# Design review: a minibinder for a PAP2 family phosphatase

The target was a phosphatase PAP2 family protein from Cytophagales.

Target sequence: MAHHIRIILLLWLTSFPLFAQTAGDSIPTARRFPLKSFIVPATFIGGGAALLGHPTRAPFDQTGPISSADEYLRFGPYGLRVALQIAGIKPAIRLGDEIAVTVLSNVVMAGATESLKRTIHSTRPDGSDRRSFPSGHAAVAFTGAELLHQAYKHKSPWISVAGYAMATATAVLRVANNQHHWADVLAGAGIGIASVKITYAVYPVIKRKLQCRHRQPLNNT

Starting binder sequence: MSLEELIEAIKEDDPVAIVKYGFKLAKDMVREAAEENGLKNVDVVLEILDEEEEFMLELAKEAEQ

A model of the two together, with the target as the first chain:
Amino acid sequence: MAHHIRIILLLWLTSFPLFAQTAGDSIPTARRFPLKSFIVPATFIGGGAALLGHPTRAPFDQTGPISSADEYLRFGPYGLRVALQIAGIKPAIRLGDEIAVTVLSNVVMAGATESLKRTIHSTRPDGSDRRSFPSGHAAVAFTGAELLHQAYKHKSPWISVAGYAMATATAVLRVANNQHHWADVLAGAGIGIASVKITYAVYPVIKRKLQCRHRQPLNNT
Amino acid sequence: MSLEELIEAIKEDDPVAIVKYGFKLAKDMVREAAEENGLKNVDVVLEILDEEEEFMLELAKEAEQ
Repeated sequence: MAHHIRIILLLWLTSFPLFAQTAGDSIPTARRFPLKSFIVPATFIGGGAALLGHPTRAPFDQTGPISSADEYLRFGPYGLRVALQIAGIKPAIRLGDEIAVTVLSNVVMAGATESLKRTIHSTRPDGSDRRSFPSGHAAVAFTGAELLHQAYKHKSPWISVAGYAMATATAVLRVANNQHHWADVLAGAGIGIASVKITYAVYPVIKRKLQCRHRQPLNNT
Repeated sequence: MSLEELIEAIKEDDPVAIVKYGFKLAKDMVREAAEENGLKNVDVVLEILDEEEEFMLELAKEAEQ
């Protein structure tokens, strides 16, 4: 029981953008995929998978139905990103590209989470179904937090902290509502972060390839 | 309220204020959900967020130097 809290705190410390910023996009000069930026989400996914044998034993008390507000909390980081744009705080990339990476990230995240739910068949703490691992709410929330991080890390890395705090609140509430084990939300968070990092790594290459199909003609010399 | 204060902190590029109001927004979201759902163990969630806020405030204060 207490060791799960220590694991959660350690993983939260490794997920905040200060750590990711020192290993992230600002320095990659290699020809290869930016593998160092995936250490944190890979650790979250691996840690979640390792915890599958350690279900939450003492579910939190719950005395009423889960409200629709709980269903909307996962979108908090998206709301913050939109609010910053309305307030005139300029994101790192233009709107068309931002929409594209948002859609692609969610497709990647949804594909990964759905595939795992269908193959793992983990039972929720309340016994309601066998789609516990990984948490879709956590995956959506951390996808949104990572999209916020990518959009505004040039302005301040502390904006990313706000997004991750909201995603953390969403994930912890899923456990408190007996909908997920800690393993589920940890893996969901890692999948959400990884999905965005994959999208940001491949989208510029895809866009550049489409533009480069109009190959610069050789000079007519 | 918390959102407006966070936006102002971001416009001023104030790391400590951004952390403070970012965590306040997250904690307010939890309190509102808990009130609507009658959740009993909300204090565990808020304690986790308080511990993360304390750590992040220390980092933000160092970054202002």

All structures and binding changes described here were computed, and none was confirmed by measurement.

## Candidate 1: p.Ile7Trp, p.Ile10Phe and p.Asn41Ser

Carrying p.Ile7Trp, p.Ile10Phe and p.Asn41Ser, the binder was predicted to bind far more weakly than the starting design. In its first helix, Ile7 had grazed target Ala83, Leu84 and Ala87, while Ile10 had rested against target Leu84, Ile89, Lys155 and Ile159. Binder loop residue Asn41 had touched target Phe60.

The variant could not be placed reliably. The larger aromatic rings may have crowded the helix contact, but no substitution was tested alone. The starting sequence remained the working design.

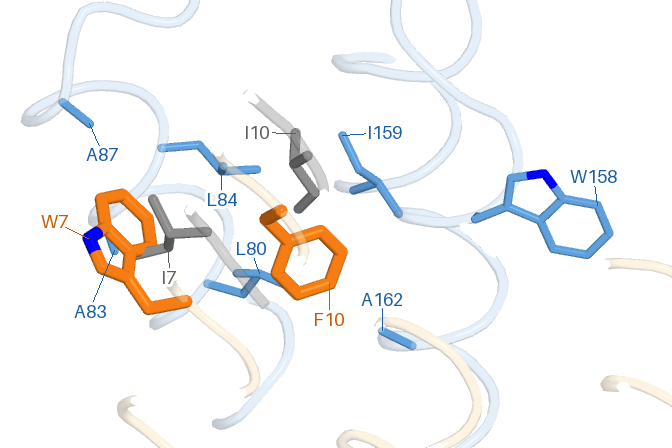
The p.Ile10Phe and p.Ile7Trp sites, with old side chains gray, new ones orange and target residues, including Ala83, Leu84, Ala87 and Ile159, blue. In every panel, a dashed line is a polar contact in that particular model; some don't hold up in repeat predictions, and the text doesn't count them.

## Candidate 2: p.Asn37Ser

The p.Asn37Ser substitution improved predicted binding. Asn37, in the binder's second helix, had contacted and hydrogen-bonded to target Ser67, and serine preserved both interactions.

Elsewhere, binder Ala33 and Met56 gained contacts with target Ala69 and Pro17, respectively, while binder Glu52 and Phe55 left target Trp12 and Leu13. Making the hydrogen bond with a shorter side chain may have let the helix settle closer. Ser37 entered the working design.

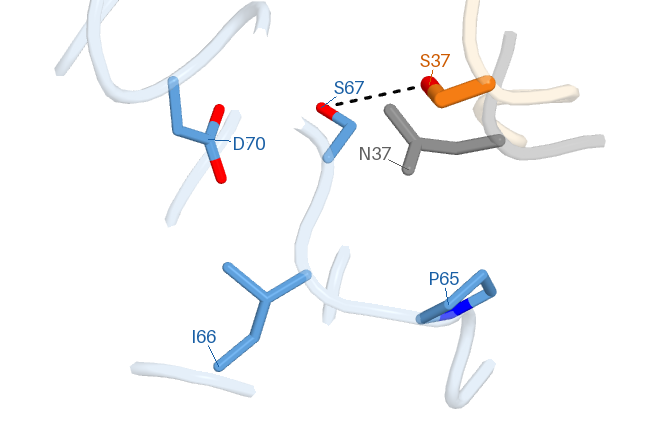
The p.Asn37Ser site beside target Pro65, Ile66, Ser67 and Asp70.

## Candidate 3: p.Asp13Gly, p.Ala33Glu and p.Ile48Val

Against the working design, the predicted advantage went to the variant with p.Asp13Gly, p.Ala33Glu and p.Ile48Val. In the second helix, binder Glu33 kept alanine's contact with target Ala69, reached Asp70 and hydrogen-bonded to the backbone of target Asp70, Glu71 and Leu73. Backbone NH groups at the start of a helix suit a carboxylate, which may have outweighed the like charge of target Asp70.

Binder Gly13 lost aspartate's faint contact with target Lys155 and Ser156. Binder Val48 still touched target Val172 and exchanged target Leu9 for Leu10. Glu33 offered the clearest explanation, though its effect was not isolated. All three substitutions were carried forward.

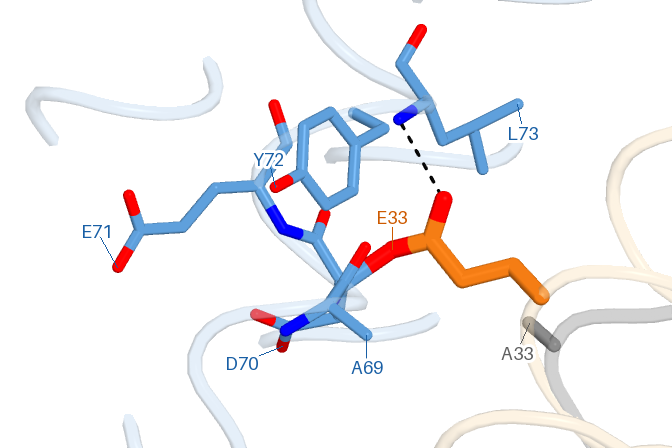
The p.Ala33Glu site with target residues Ala69 through Leu73.

## Candidate 4: p.Ala26Phe, p.Glu33Asp and p.Phe55Met

When binding was computed for p.Ala26Phe, p.Glu33Asp and p.Phe55Met, the result was a large loss, and the set was dropped. Binder Ala26 had fitted against target Ala165 and Met166, where phenylalanine probably lacked room. Aspartate, a methylene shorter than binder Glu33, may have failed to reach the target backbone. Binder Phe55 had made no consistent contact. Without a dependable model of the complex, these explanations remained tentative.

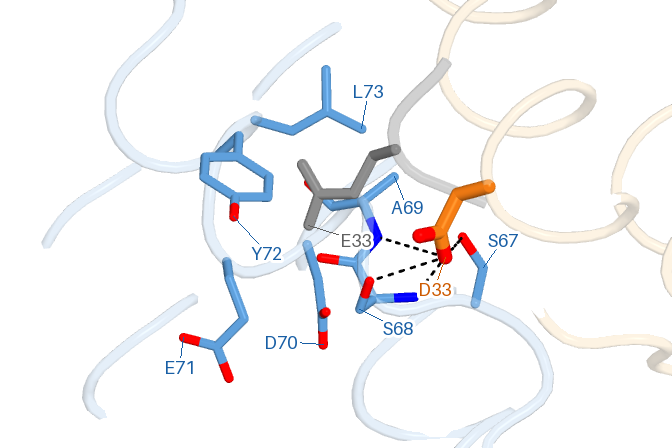
The p.Glu33Asp site alongside target residues Ser67 through Leu73.

## Candidate 5: p.Leu6Lys, p.Leu49Ala and p.Glu52Ala

Taken together, p.Leu6Lys, p.Leu49Ala and p.Glu52Ala appeared to disfavor binding strongly in the prediction. Binder Leu6 had lain against target Leu80, binder Leu49 against target Ala165 and Ala169, and binder Glu52 against target Thr14.

No credible bound arrangement emerged. Putting a charge against a leucine and trimming a hydrophobic side chain were both plausible costs, but could not be separated. The working design was unchanged.

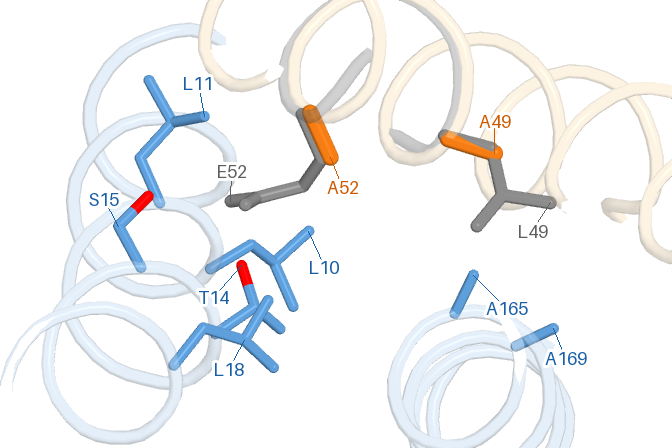
The p.Glu52Ala and p.Leu49Ala substitutions laid onto the earlier design's pose, near target Thr14, Ala165 and Ala169.

## Candidate 6: p.Ile18Met and p.Glu52Asp

Given p.Ile18Met and p.Glu52Asp, the variant was expected to surpass the working design in binding. In the second helix, binder Met18 retained isoleucine's contact with target Trp158 and added Ser156, perhaps because its unbranched chain reached farther. In the third helix, binder Asp52 gave up glutamate's contact with target Thr14 and only brushed Thr168.

Binder Glu33 gained a hydrogen bond to the backbone of target Tyr72 but left Ala69, and binder Met56 lost target Val161. Neither substitution could be credited alone, and both were kept.

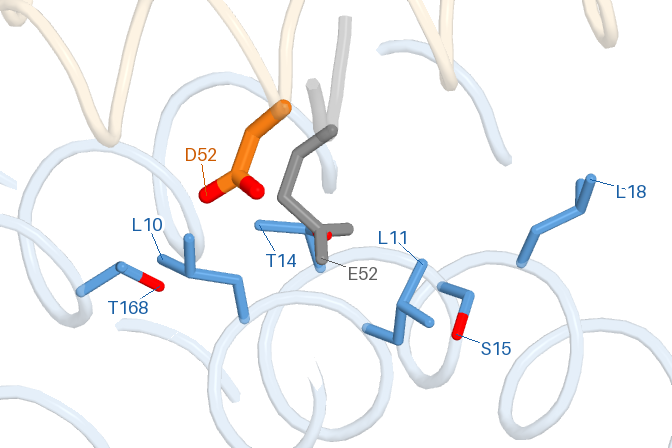
The p.Glu52Asp site with target Leu10, Leu11, Thr14 and Thr168.

## Candidate 7: p.Lys11Val

With p.Lys11Val, the modelled interaction was far weaker than that of the working design. Lys11, in the binder's first helix, had leaned on target Ile89, whereas the valine variant had no well-defined placement. Lysine's long hydrocarbon stem can cover a hydrophobic neighbor while its charge stays exposed. Valine is shorter and less favorable in helices, and either property could explain the loss. Lys11 stayed.

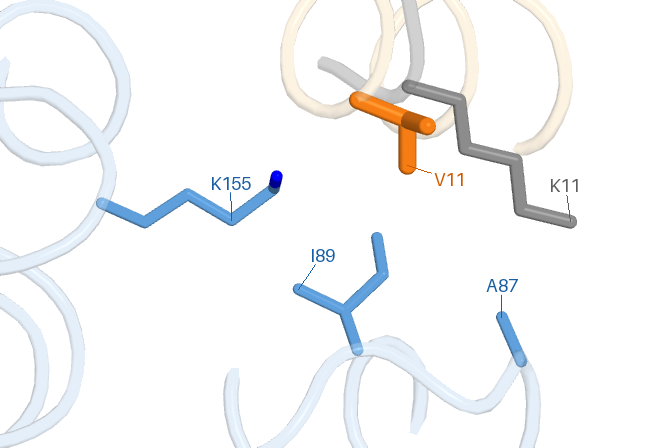
The p.Lys11Val substitution superimposed on the earlier design's pose, with target Ala87, Ile89 and Lys155.

## Candidate 8: p.Asp52Thr and p.Leu59Trp

Together, p.Asp52Thr and p.Leu59Trp greatly weakened predicted binding. Binder position 52 traded its marginal contact with target Thr168 for Trp12, and position 59 moved from target Trp158 to Phe16. The binder shifted, and its Lys40 lost a backbone hydrogen bond to target Asn177. The new contacts apparently did not compensate for that displacement, and neither substitution was adopted.

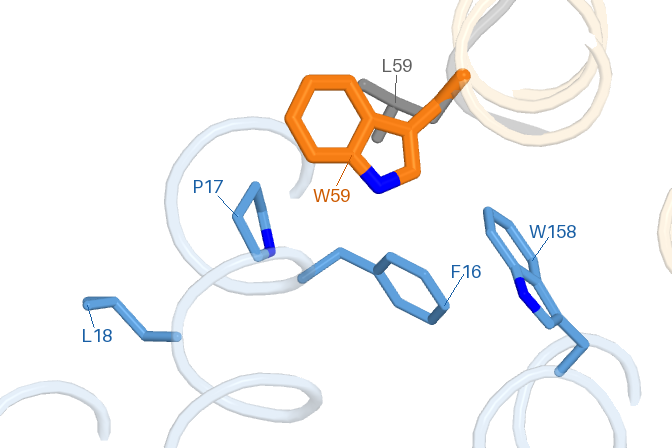
The p.Leu59Trp site among target Phe16, Pro17, Leu18 and Trp158.

## Candidate 9: p.Met56Val

Between p.Met56Val and the working design, predicted binding heavily favored the working design. Met56, in the binder's third helix, had rested on target Trp158, and the variant yielded no trustworthy complex. A flexible methionine can mold itself to an indole ring, whereas short, branched valine may have left a gap or destabilized the helix. Met56 was retained.

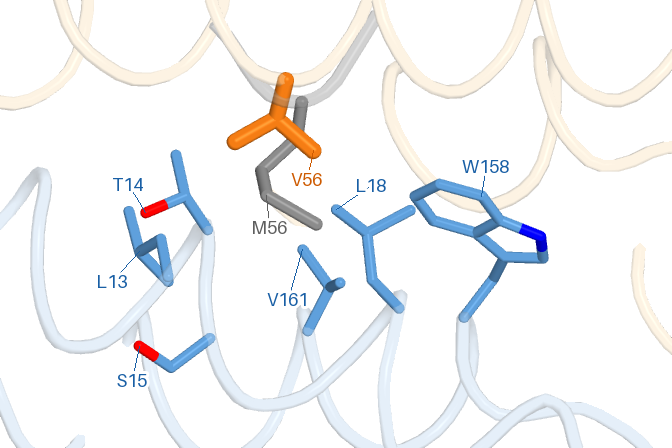
The p.Met56Val site near target Thr14, Leu18, Trp158 and Val161.

## Candidate 10: p.Val45Ala

For p.Val45Ala, the computed binding result was approximate parity with the working design. In the third helix, binder Ala45 kept valine's contacts with target Val172 and Leu173 but lost Ala169. Meanwhile, binder Glu33 regained target Ala69 and a hydrogen bond to the Asp70 backbone. The position seemed to tolerate a smaller side chain, but without a clear gain Val45 remained.

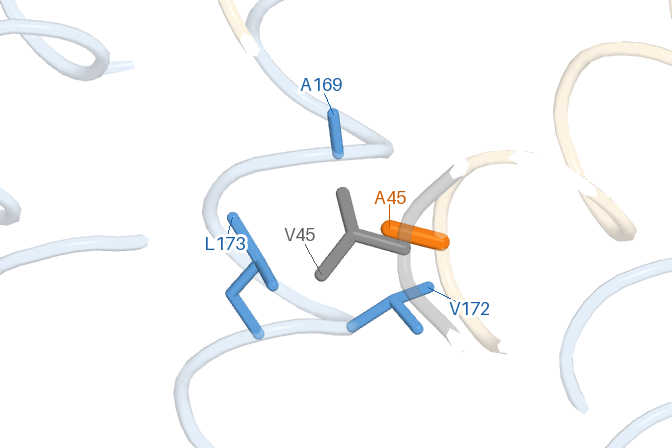
The p.Val45Ala site facing target Ala169, Val172 and Leu173.

## Candidate 11: p.Val19Leu and p.Ala60Val

As a pair, p.Val19Leu and p.Ala60Val appeared highly unfavorable for predicted binding. Binder Val19 and Ala60 had approached target Trp158 from the second and third helices. Enlarging both may have narrowed the space for that ring, although the variant's position was too uncertain to show this. The pair was set aside.

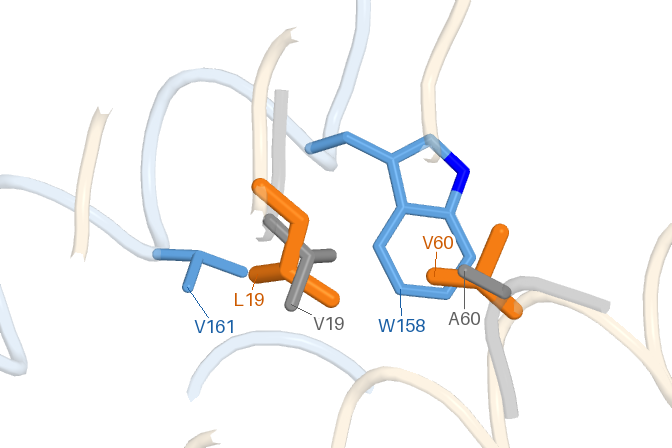
The p.Val19Leu and p.Ala60Val substitutions overlaid on the earlier design's pose, beside target Trp158 and Val161.

## Candidate 12: p.Asn41Lys

Given p.Asn41Lys, the variant was expected to fall short of the working design in binding. Binder Asn41 had hydrogen-bonded to the backbone of target Ala176, whereas lysine merely lay against target Phe60 and Ala176.

Binder Glu33 also lost its hydrogen bonds to target Tyr72 and Leu73, and binder Leu39 left target Leu173. New contacts with target Ala69, Ile7 and Leu11 were apparently insufficient compensation. Asn41 may have helped position the loop, and it was kept.

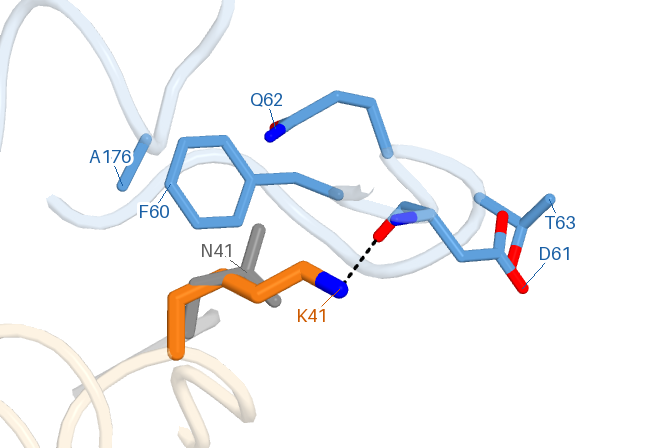
The p.Asn41Lys site with target Phe60 through Thr63 and Ala176.

## Candidate 13: p.Lys40His, p.Asp52Gln and p.Leu59Ile

Carrying p.Lys40His, p.Asp52Gln and p.Leu59Ile, the binder formed a much weaker predicted interaction than the working design. Binder Lys40 had made a backbone hydrogen bond to target Asn177, binder Asp52 had skimmed target Thr168, and binder Leu59 had contacted target Trp158. The variant could not be positioned with confidence, and the earlier contacts did not identify a cause. None of the substitutions was retained.

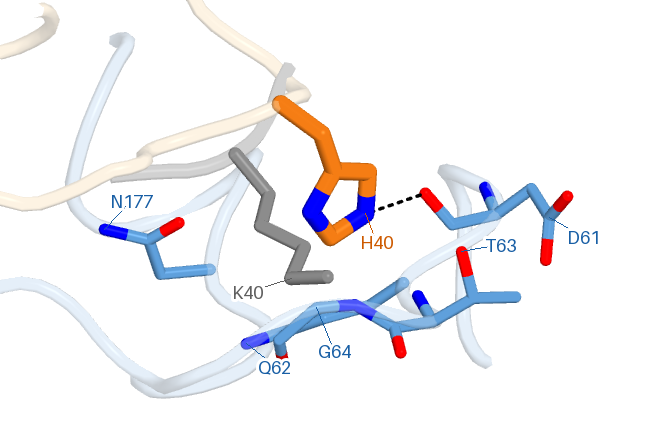
The p.Lys40His site near target Asp61 through Gly64 and Asn177.

## Candidate 14: p.Met18Phe, p.Phe23Trp and p.Glu51Met

Combining p.Met18Phe, p.Phe23Trp and p.Glu51Met sharply weakened modelled binding. Binder Met18 had touched target Ser156 and Trp158, binder Phe23 had covered target Val161 and Ala165, and binder Glu51 had lacked a stable target partner. Bulkier rings may have overfilled the second helix's contact face, but no reliable complex was available to check this. The working design stood.

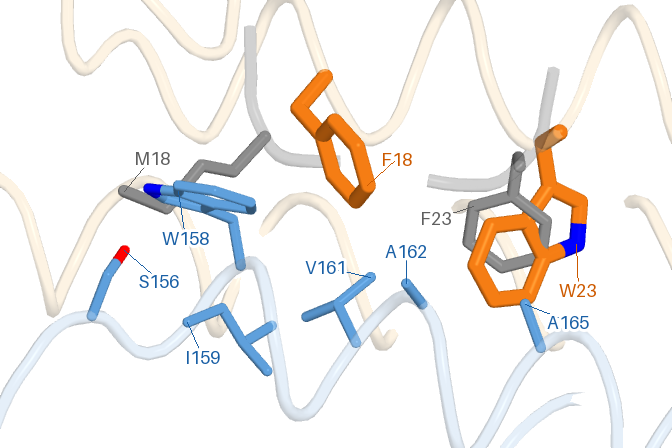
The p.Met18Phe and p.Phe23Trp sites with target Ser156, Trp158, Val161 and Ala165.

## Candidate 15: p.Glu33Ala, p.Val48Ile and p.Asp52Glu

Against p.Glu33Ala, p.Val48Ile and p.Asp52Glu, all reversions to starting residues, the working design held the predicted binding advantage. Binder Ala33 touched target Ala69 but could not replace glutamate's hydrogen bonds to the backbone of target Tyr72 and Leu73.

Binder Ile48 kept target Val172 and added Ile5, while binder Glu52 contacted target Leu9 and Trp12, hydrogen-bonding to the latter. A loss despite these additions was consistent with an important role for Glu33, without isolating it. The reversions were rejected.

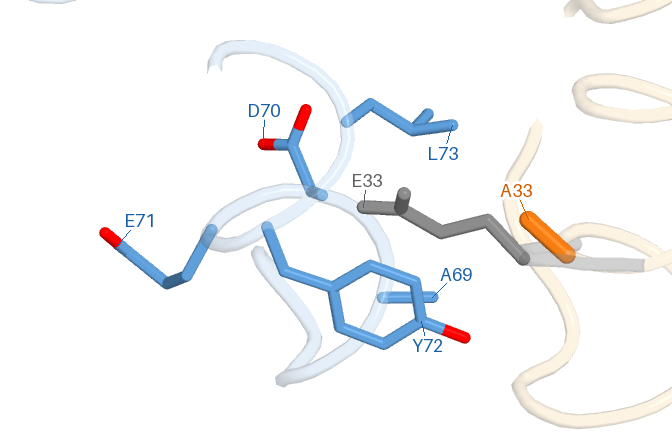
The p.Glu33Ala site beside target residues Ala69 through Leu73.

## The resulting design

The best design overall carried p.Asp13Gly, p.Ile18Met, p.Ala33Glu, p.Asn37Ser, p.Ile48Val and p.Glu52Asp. It was predicted to bind far better than the starting design, with a confidently modelled interface.

Final binder sequence: MSLEELIEAIKEGDPVAMVKYGFKLAKDMVREEAEESGLKNVDVVLEVLDEDEEFMLELAKEAEQ

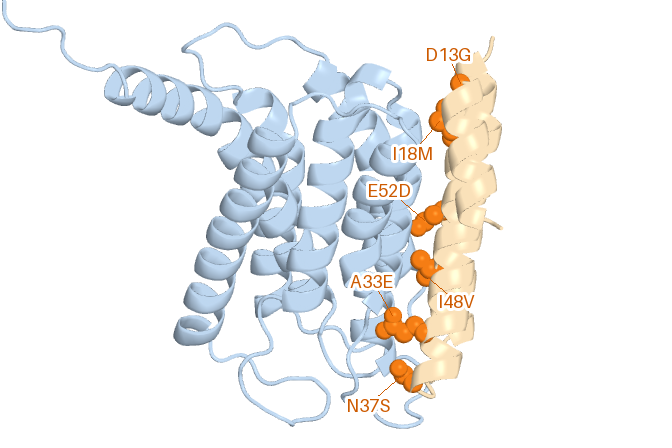
The whole final complex, with the target pale blue, the binder pale orange and side chains that differ from the start as orange spheres.

## What the predictions favored

The predictions favored a closely fitted hydrophobic face. Target Trp158 was surrounded by binder Pro15, Met18, Val19, Met56, Leu59, Ala60 and Ala63, with flexible methionines among smaller aliphatic residues. Binder Phe23, Leu25, Ala26, Met29, Val45, Val48 and Leu49 covered the target helix from Val161 to Leu173, and position 45 also tolerated alanine. Binder Leu3, Leu6, Ile7, Ile10 and the long Lys11 lined target Leu80 through Ile89.

The favored polar residues were binder Glu33 against the backbone of target Tyr72 and Leu73, and binder Asn41 against that of target Ala176. Serine was preferred to asparagine at binder position 37, although its contact with target Ser67 did not persist in the final model.

The predictions argued against valine at binder positions 11 and 56 and lysine at 41. On evidence from combined substitutions only, they also discouraged enlarging snugly packed residues, shortening Glu33 or Leu49, and placing a charge at position 6. Extra contacts with the target's N-terminal segment were no dependable sign of improvement.